The target is GrpE from Pseudomonadota, a nucleotide exchange factor for the chaperone DnaK.

Target sequence: MAEERRVDPEQQGGATPAGPGAGAPQKGGPDPTAGRKQGPAGKFAAGVGGKAQHRVAADSLELEKLRAEVEHLRNQLRLAVADSKNLRRLVQKEVEEAKTLSISDFVRDLIASCDNLEASLKNLSDDDNVHTGVKMTWDGLMSTLSSHGVSRVSPLGEQFDPRFHKAVTQAVDDSKPAGTVLEVVQAGYIIQTKVLRPALVIVSKTSSEQG

The site combines a helical stretch of the target, from Asp105 to Ala119, with strands and loops that include Lys166 to Ala171, Leu182 to Gln186, Leu200 and Ile202. The binder is a helical minibinder of 72 residues.

Starting design: MSEAERLRRQLRRGYREARRGASSARDFEERAIEALKRVLAKYPNAPRSQRKTIAEEFMAELREISAEIRNQ

Predicted structure:
């Protein structure tokens, strides 16, 4: 916009040279066009034509109105900038959450392969070279998942927690507190705080709960 | 027919129904797990080792069927 015109005229007008105010401390020099109602020599002469003094007073009032409008707009801009910064922070947070969660569907699909790999480890002899290689691959895969916020849930021997575990069935075992995970039928997985799949478990019950 | 045979027959039926009604591999998995829970609840006196064996067997079958659905 080329209308930036003169609101900014700290460019000088020879508004300062005159009058007794020359030696007196004006409110700054002409340089400071300070954004006040400048001008104004009319304040010296009560007897100067009423028209000239009236026009100076009207100009001063208009300058005050413009300065108030500028300050209002600056306040609006400051608030808009603050709102923009807050929105950017929230958007950045949402982007980071979306990046982590964007792999959720992929990890859900990958979990089936993780299950099959785990089953292979159970079927291989511990002293077989193939078992060693598969175990190294498994450990590397779990480490990689962990570095992307994915945790495996295999709560054997722990207390049942319905946030992360799903009981497929119960079994009597009086040697354990009720609600102890006796078996992990299928490991669960979480990403950040989101449960991708609960662990499927068999939980203990006491013989008095036997139906 | 033994109790284990009755359990397995009911589970296979439940899995067939789950497969027939499922709209996706995930939907099938959820339906199949609920069938597994429901059928095991009907046999409260089955020993722990039997419950474990059947659960592992049918989770393996669940994974196979789910993979077939994903590949279609």
């Amino acid at each position: 916009m080329a209308e930036e015109r003169r609101v900014d005229p700290e460019q000088q007008g020879g508004a300062t040279p005159a009058g007794p105010g020359a030696g007196a401390p004006q409110k700054g020099g002409p340089d400071p066009t300070a954004g006040r109602k400048q001008g104004p020599a009319g304040k010296f002469a009560a007897g100067v034509g009423g028209k000239a003094q009236h026009r100076v007073a009207a100009d001063s009032l208009e300058l005050e109105k413009l300065r108030a409008e500028v300050e209002h707009l600056r306040n609006q801009l400051r608030l808009a900038v603050a709102d923009s910064k807050n929105l950017r922070r929230l958007v950045q947070k949402e982007v980071e959450e979306a990046k982590t969660l964007s792999i959720s569907d992929f990890v859900r699909d990958l979990i089936a392969s993780c299950d099959n790999l785990e089953a292979s480890l159970k079927n291989l002899s511990d002293d077989d070279n193939v078992h060693t290689g598969v175990k190294m691959t498994w450990d590397g895969l779990m480490s990689t998942l962990s570095s992307h916020g994915v945790s495996r849930v295999s709560p054997l021997g722990e207390q049942f927690d319905p946030r992360f575990h799903k009981a497929v069935t119960q079994a009597v075992d009086d040697s354990k507190p009720a609600g102890t995970v006796l078996e992990v039928v299928q490991a669960g997985y979480i990403i950040q705080t989101k449960v991708l799949r609960p662990a499927l478990v068999i939980v203990s019950k006491t013989s008095s709960e036997q139906g | 027919m033994s109790e284990a045979e009755r359990l397995r027959r009911q589970l296979r039926r439940g899995y067939r129904e789950a497969r027939r009604g499922a709209s996706s591999a995930r939907d099938f998995e959820e339906r199949a797990i609920e069938a597994l829970k429901r059928v095991l609840a009907k046999y409260p006196n089955a020993p722990r080792s039997q419950r474990k064996t059947i659960a592992e067997e049918f989770m393996a079958e669940l994974r196979e069927i789910s993979a077939e659905i994903r590949n279609q």

All structures and binding effects here are computed, and only experiments could confirm them.

## Ala55 to Met

Q: What happens when the binder's alanine 55, in helix 3, is changed to methionine?

A: The modelled interaction gets much weaker. Ala55 rests against the target's Val185, whereas the mutant has no reliable placement on the target. There is probably too little room here for a long side chain.

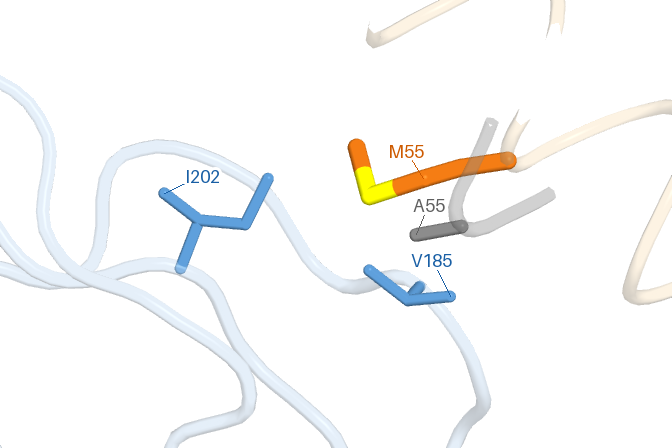
Alanine 55 to methionine near the target's Val185 and Ile202, with the old side chain gray, the new one orange and target residues blue. Only one of the repeated predictions is pictured each time, with dashes for its possible hydrogen bonds; some don't hold up in repeat predictions, and the text doesn't count them.

## Arg63 to Glu

Q: How does changing arginine 63 to glutamate, further along helix 3, affect the binder?

A: It is predicted to impair binding severely. Arg63 lies against the target's Asp115, and with glutamate the binding arrangement becomes uncertain. Placing a negative charge beside that aspartate plausibly causes repulsion.

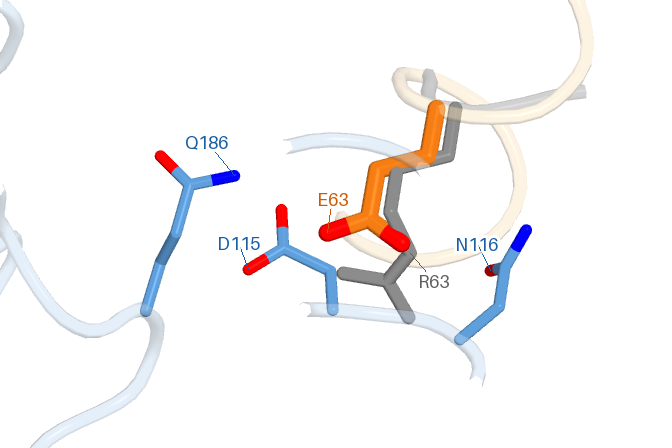
Arginine 63 to glutamate, overlaid on the earlier design's pose, with the target's Asp115, Asn116 and Gln186.

## Lys37 to Met

Q: What follows from changing lysine 37 to methionine in helix 2?

A: Predicted binding falls sharply. Lys37 touches the target's Val168 and sits near the similarly charged Lys166. Removing that repulsion might seem helpful, yet the mutant finds no dependable pose. The contacts do not explain why.

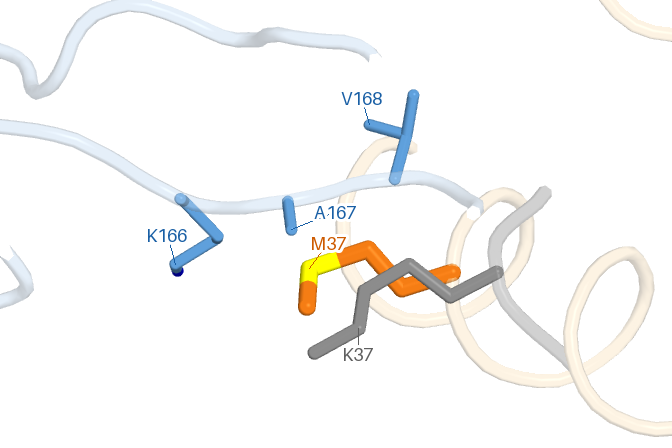
Lysine 37 to methionine, with the target's Lys166, Ala167 and Val168.

## Arg51 to Val

Q: What does changing arginine 51 to valine do in helix 3?

A: The modelled interaction gets stronger. Arginine makes a hydrogen bond to the target's Thr169, while valine only grazes Thr169 and Ile202. A compact nonpolar group may suit this spot well enough to outweigh the lost bond. This mutant becomes the best design so far.

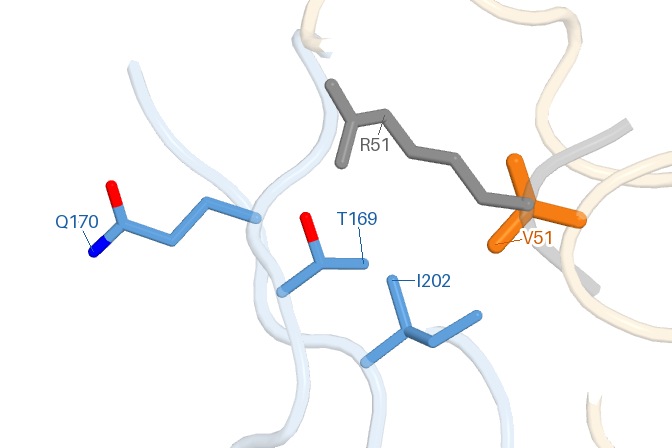
Arginine 51 to valine, with the target's Thr169, Gln170 and Ile202.

## Leu36 to Thr

Q: With Val51 in place, how does the binder respond to changing leucine 36 to threonine?

A: The change is predicted to impair binding greatly. Leu36, in helix 2, leans on the target's Val168, and the mutant cannot be positioned with confidence. Threonine is shorter, more polar and less suited to helices, so it may lose both the contact and some helical support.

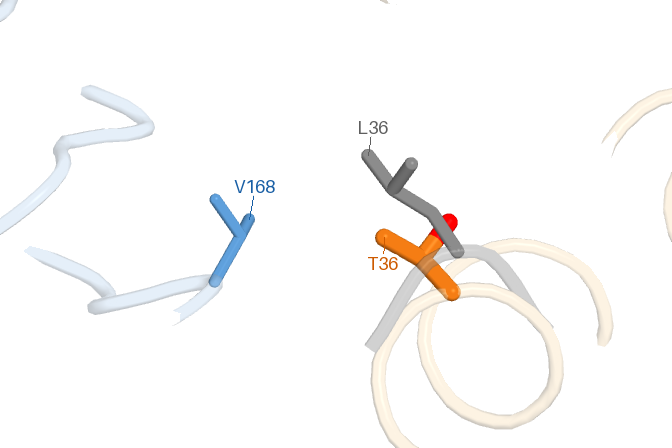
Leucine 36 to threonine, overlaid on the earlier design's pose, with the target's Val168.

## Arg48 to Phe

Q: What comes of changing arginine 48 to phenylalanine in helix 3?

A: This is predicted to improve binding. Arginine touches the target's Ala171, Leu182 and Glu183, forming salt bridges with Asp173 and Glu183. Phenylalanine gives up the bridges but keeps the packing and also reaches Ile202, suggesting that this patch prefers a broad hydrophobic surface.

Other shifts may contribute. The binder's Arg26 gains a salt bridge to the target's Asp109, its Pro44 backbone gains a hydrogen bond to Lys205, and its Glu56 comes near the like-charged Glu183. Its Met59 leaves the target's Leu200, and its Arg63 loses a hydrogen bond to Asn116. Phe48 joins Val51 in the best design so far.

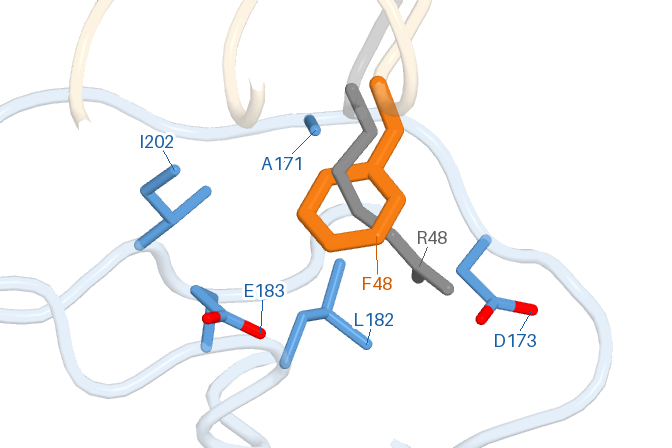
Arginine 48 to phenylalanine, with the target's Ala171, Asp173, Leu182, Glu183 and Ile202.

## Leu40 to Ile

Q: What is the effect of changing leucine 40 to isoleucine in helix 2?

A: The modelled interaction becomes far weaker. Leu40 fits against the target's Val168 and Thr169, but the mutant has no well-defined bound position. The two residues are the same size, so isoleucine's branching close to the backbone is a likely cause.

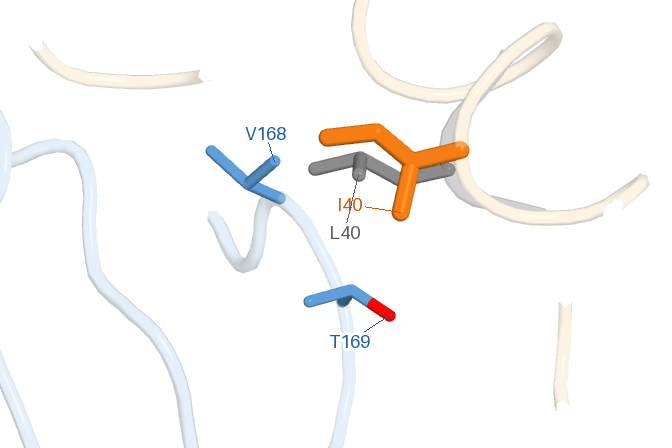
Leucine 40 to isoleucine, with the target's Val168 and Thr169.

## Glu56 to Leu

Q: How does the binder fare on changing glutamate 56 to leucine in helix 3?

A: Predicted binding improves. Glu56 sits near the target's Glu183, another negative charge. Leucine only brushes Glu183 and Val185, so the benefit probably comes from relieving repulsion, perhaps helped by the binder's Met59 regaining contact with the target's Leu200. Leu56 is carried forward with Val51 and Phe48.

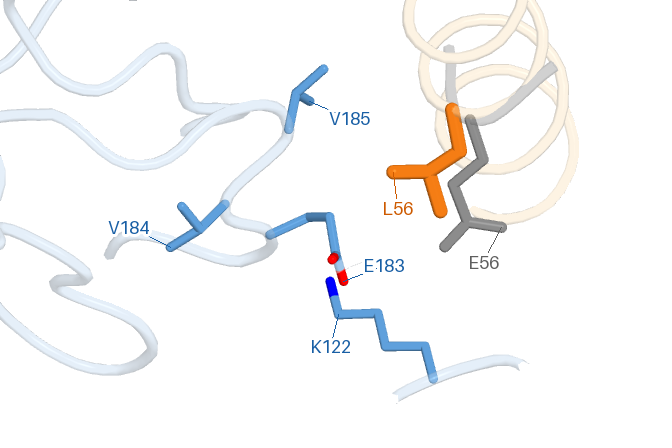
Glutamate 56 to leucine, with the target's Lys122, Glu183, Val184 and Val185.

## Met1 to Pro

Q: What happens on changing methionine 1 to proline at the binder's N-terminus?

A: The modelled interaction stays about the same. Neither residue makes lasting contact with the target, which likely explains the indifference. Met1 is kept.

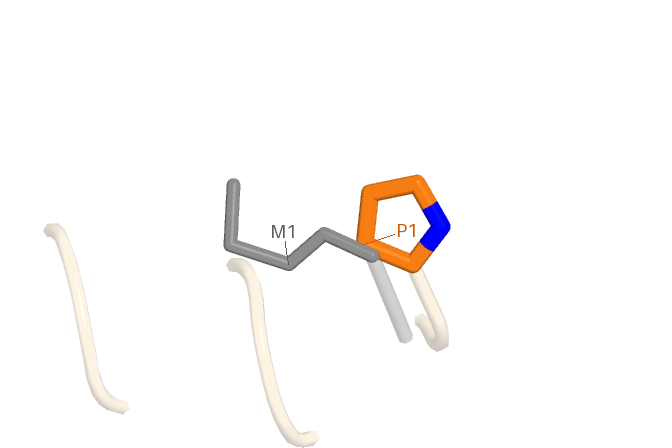
Methionine 1 to proline, with no target residue close enough to draw.

## Arg26 to Trp

Q: What results from changing arginine 26 to tryptophan in helix 2?

A: Binding is predicted to be essentially unchanged. Arg26 forms a salt bridge with the target's Asp109 but lies against the positive Arg108. Tryptophan sheds both bridge and repulsion, and rests on Arg108 and Arg197. The gains and losses seem to cancel, and Arg26 stays.

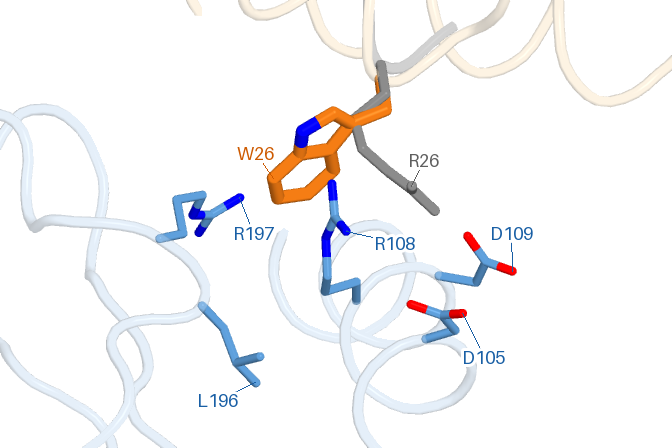
Arginine 26 to tryptophan, with the target's Asp105, Arg108, Asp109, Leu196 and Arg197.

## Phe48 to Ile

Q: What does changing phenylalanine 48 to isoleucine do?

A: The modelled interaction gets weaker. Isoleucine retains the target's Ala171 and Leu182 but loses Glu183 and Ile202, while the binder's Lys52 picks up contact with Leu182. Being hydrophobic appears insufficient without the ring's reach, so Phe48 remains.

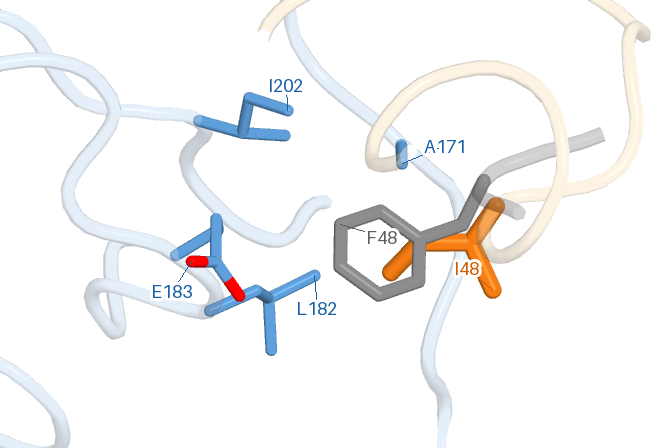
Phenylalanine 48 to isoleucine, with the target's Ala171, Leu182, Glu183 and Ile202.

## Phe48 to Arg

Q: How does changing phenylalanine 48 to arginine play out with Leu56 present?

A: A large loss of binding is predicted. Arginine restores the salt bridges to the target's Asp173 and Glu183, touches Leu182 and hydrogen bonds to its backbone, but no longer covers Ala171 or Ile202. Elsewhere, the binder's Arg63 regains its bond to the target's Asn116, and Lys37 is no longer close to the target's Lys166. These polar gains apparently cannot replace the ring's packing, perhaps because water competes for charged groups.

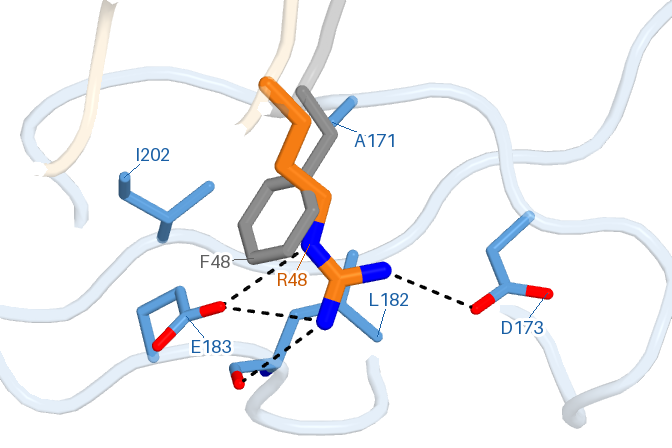
Phenylalanine 48 to arginine, with the target's Ala171, Asp173, Leu182, Glu183 and Ile202.

## Ile33 to Tyr

Q: What follows from changing isoleucine 33 to tyrosine in helix 2?

A: The modelled interaction weakens greatly. Isoleucine contacts the target's Leu200, and tyrosine touches Lys166 as well. However, Lys166 loses its salt bridge with the binder's Glu34 and its proximity to the binder's Lys37. The bulky ring may push that target lysine aside.

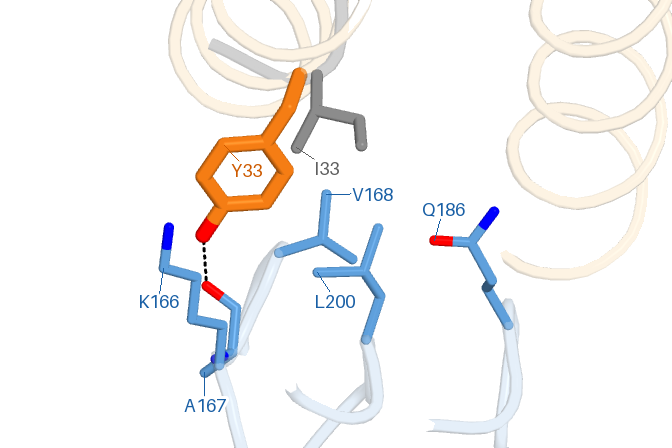
Isoleucine 33 to tyrosine, with the target's Lys166, Ala167, Val168, Gln186 and Leu200.

## Val51 to Asn

Q: How does the binder respond to changing valine 51 to asparagine?

A: The change is predicted to impair binding. Asparagine sits more firmly against the target's Thr169 but loses valine's light touch on Ile202. Since arginine also does less well than valine, this position seems to favor a nonpolar side chain. Val51 stays.

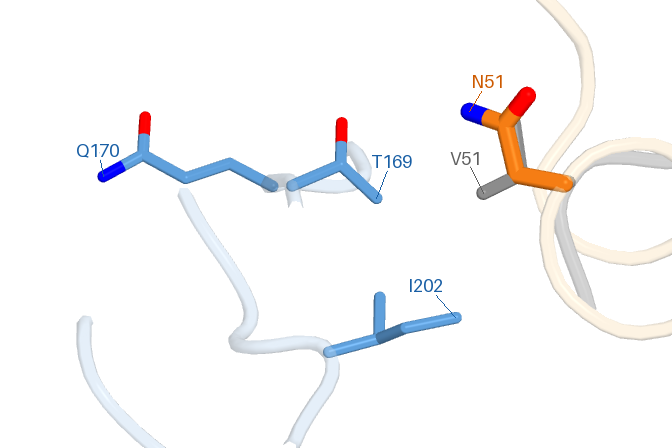
Valine 51 to asparagine, with the target's Thr169, Gln170 and Ile202.

## Arg70 to Leu

Q: What comes of changing arginine 70 to leucine in helix 3?

A: Predicted binding gets weaker. Arginine just reaches the target's Ala112, and leucine has no persistent contact. So small a difference hardly explains the result, though a positive charge may help near the target's Asp109.

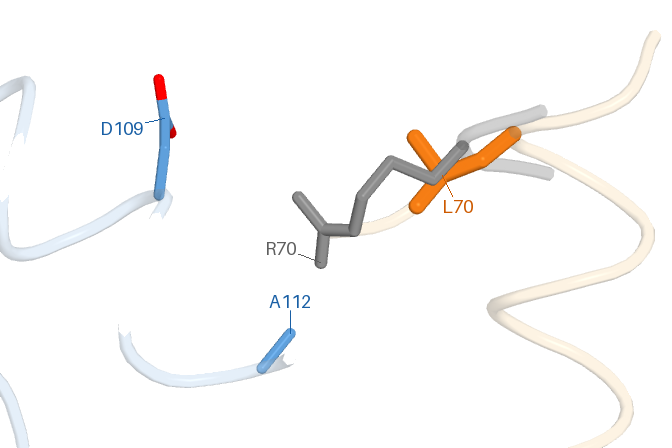
Arginine 70 to leucine, with the target's Asp109 and Ala112.

## What this target wants

The best design overall carries arginine 48 to phenylalanine, arginine 51 to valine and glutamate 56 to leucine. It is predicted to bind far better than the starting design, with a confidently modelled interface.

Final design: MSEAERLRRQLRRGYREARRGASSARDFEERAIEALKRVLAKYPNAPFSQVKTIALEFMAELREISAEIRNQ

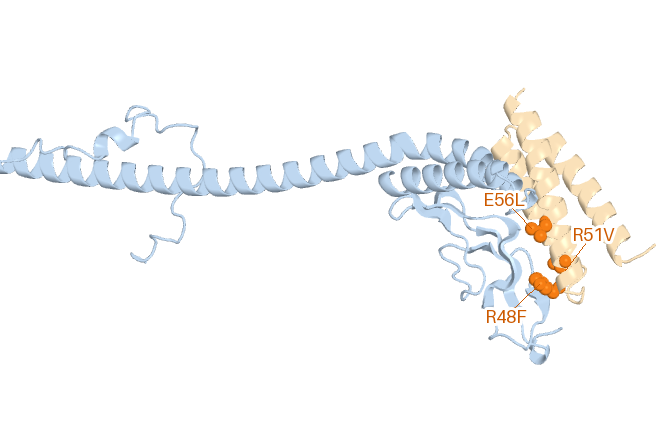
The final complex, with the target pale blue, the binder pale orange and side chains that differ from the start as orange spheres.

On binder helix 3, the predictions favor an aromatic ring at 48 spanning the target's Ala171, Leu182, Glu183 and Ile202. They also favor a compact nonpolar residue at 51, a small one at 55 against the target's Val185, and an uncharged one at 56. The binder's Lys52 pairs with the target's Glu183, and its Met59 covers Val185, Gln186 and Leu200, though neither is tested by a change.

On helix 2, they favor leucines at 36 and 40 against the target's Val168 and Thr169, lysine at 37, and isoleucine at 33 on the target's Leu200, leaving Glu34 paired with the target's Lys166. Arginine is preferred at binder positions 63 and 70, while 1 and 26 tolerate the changes tried.

The predictions argue against added bulk at 33 or 55, branching near the backbone at 36 or 40, negative charge at 56 or 63, and trading the packing at 48 for salt bridges.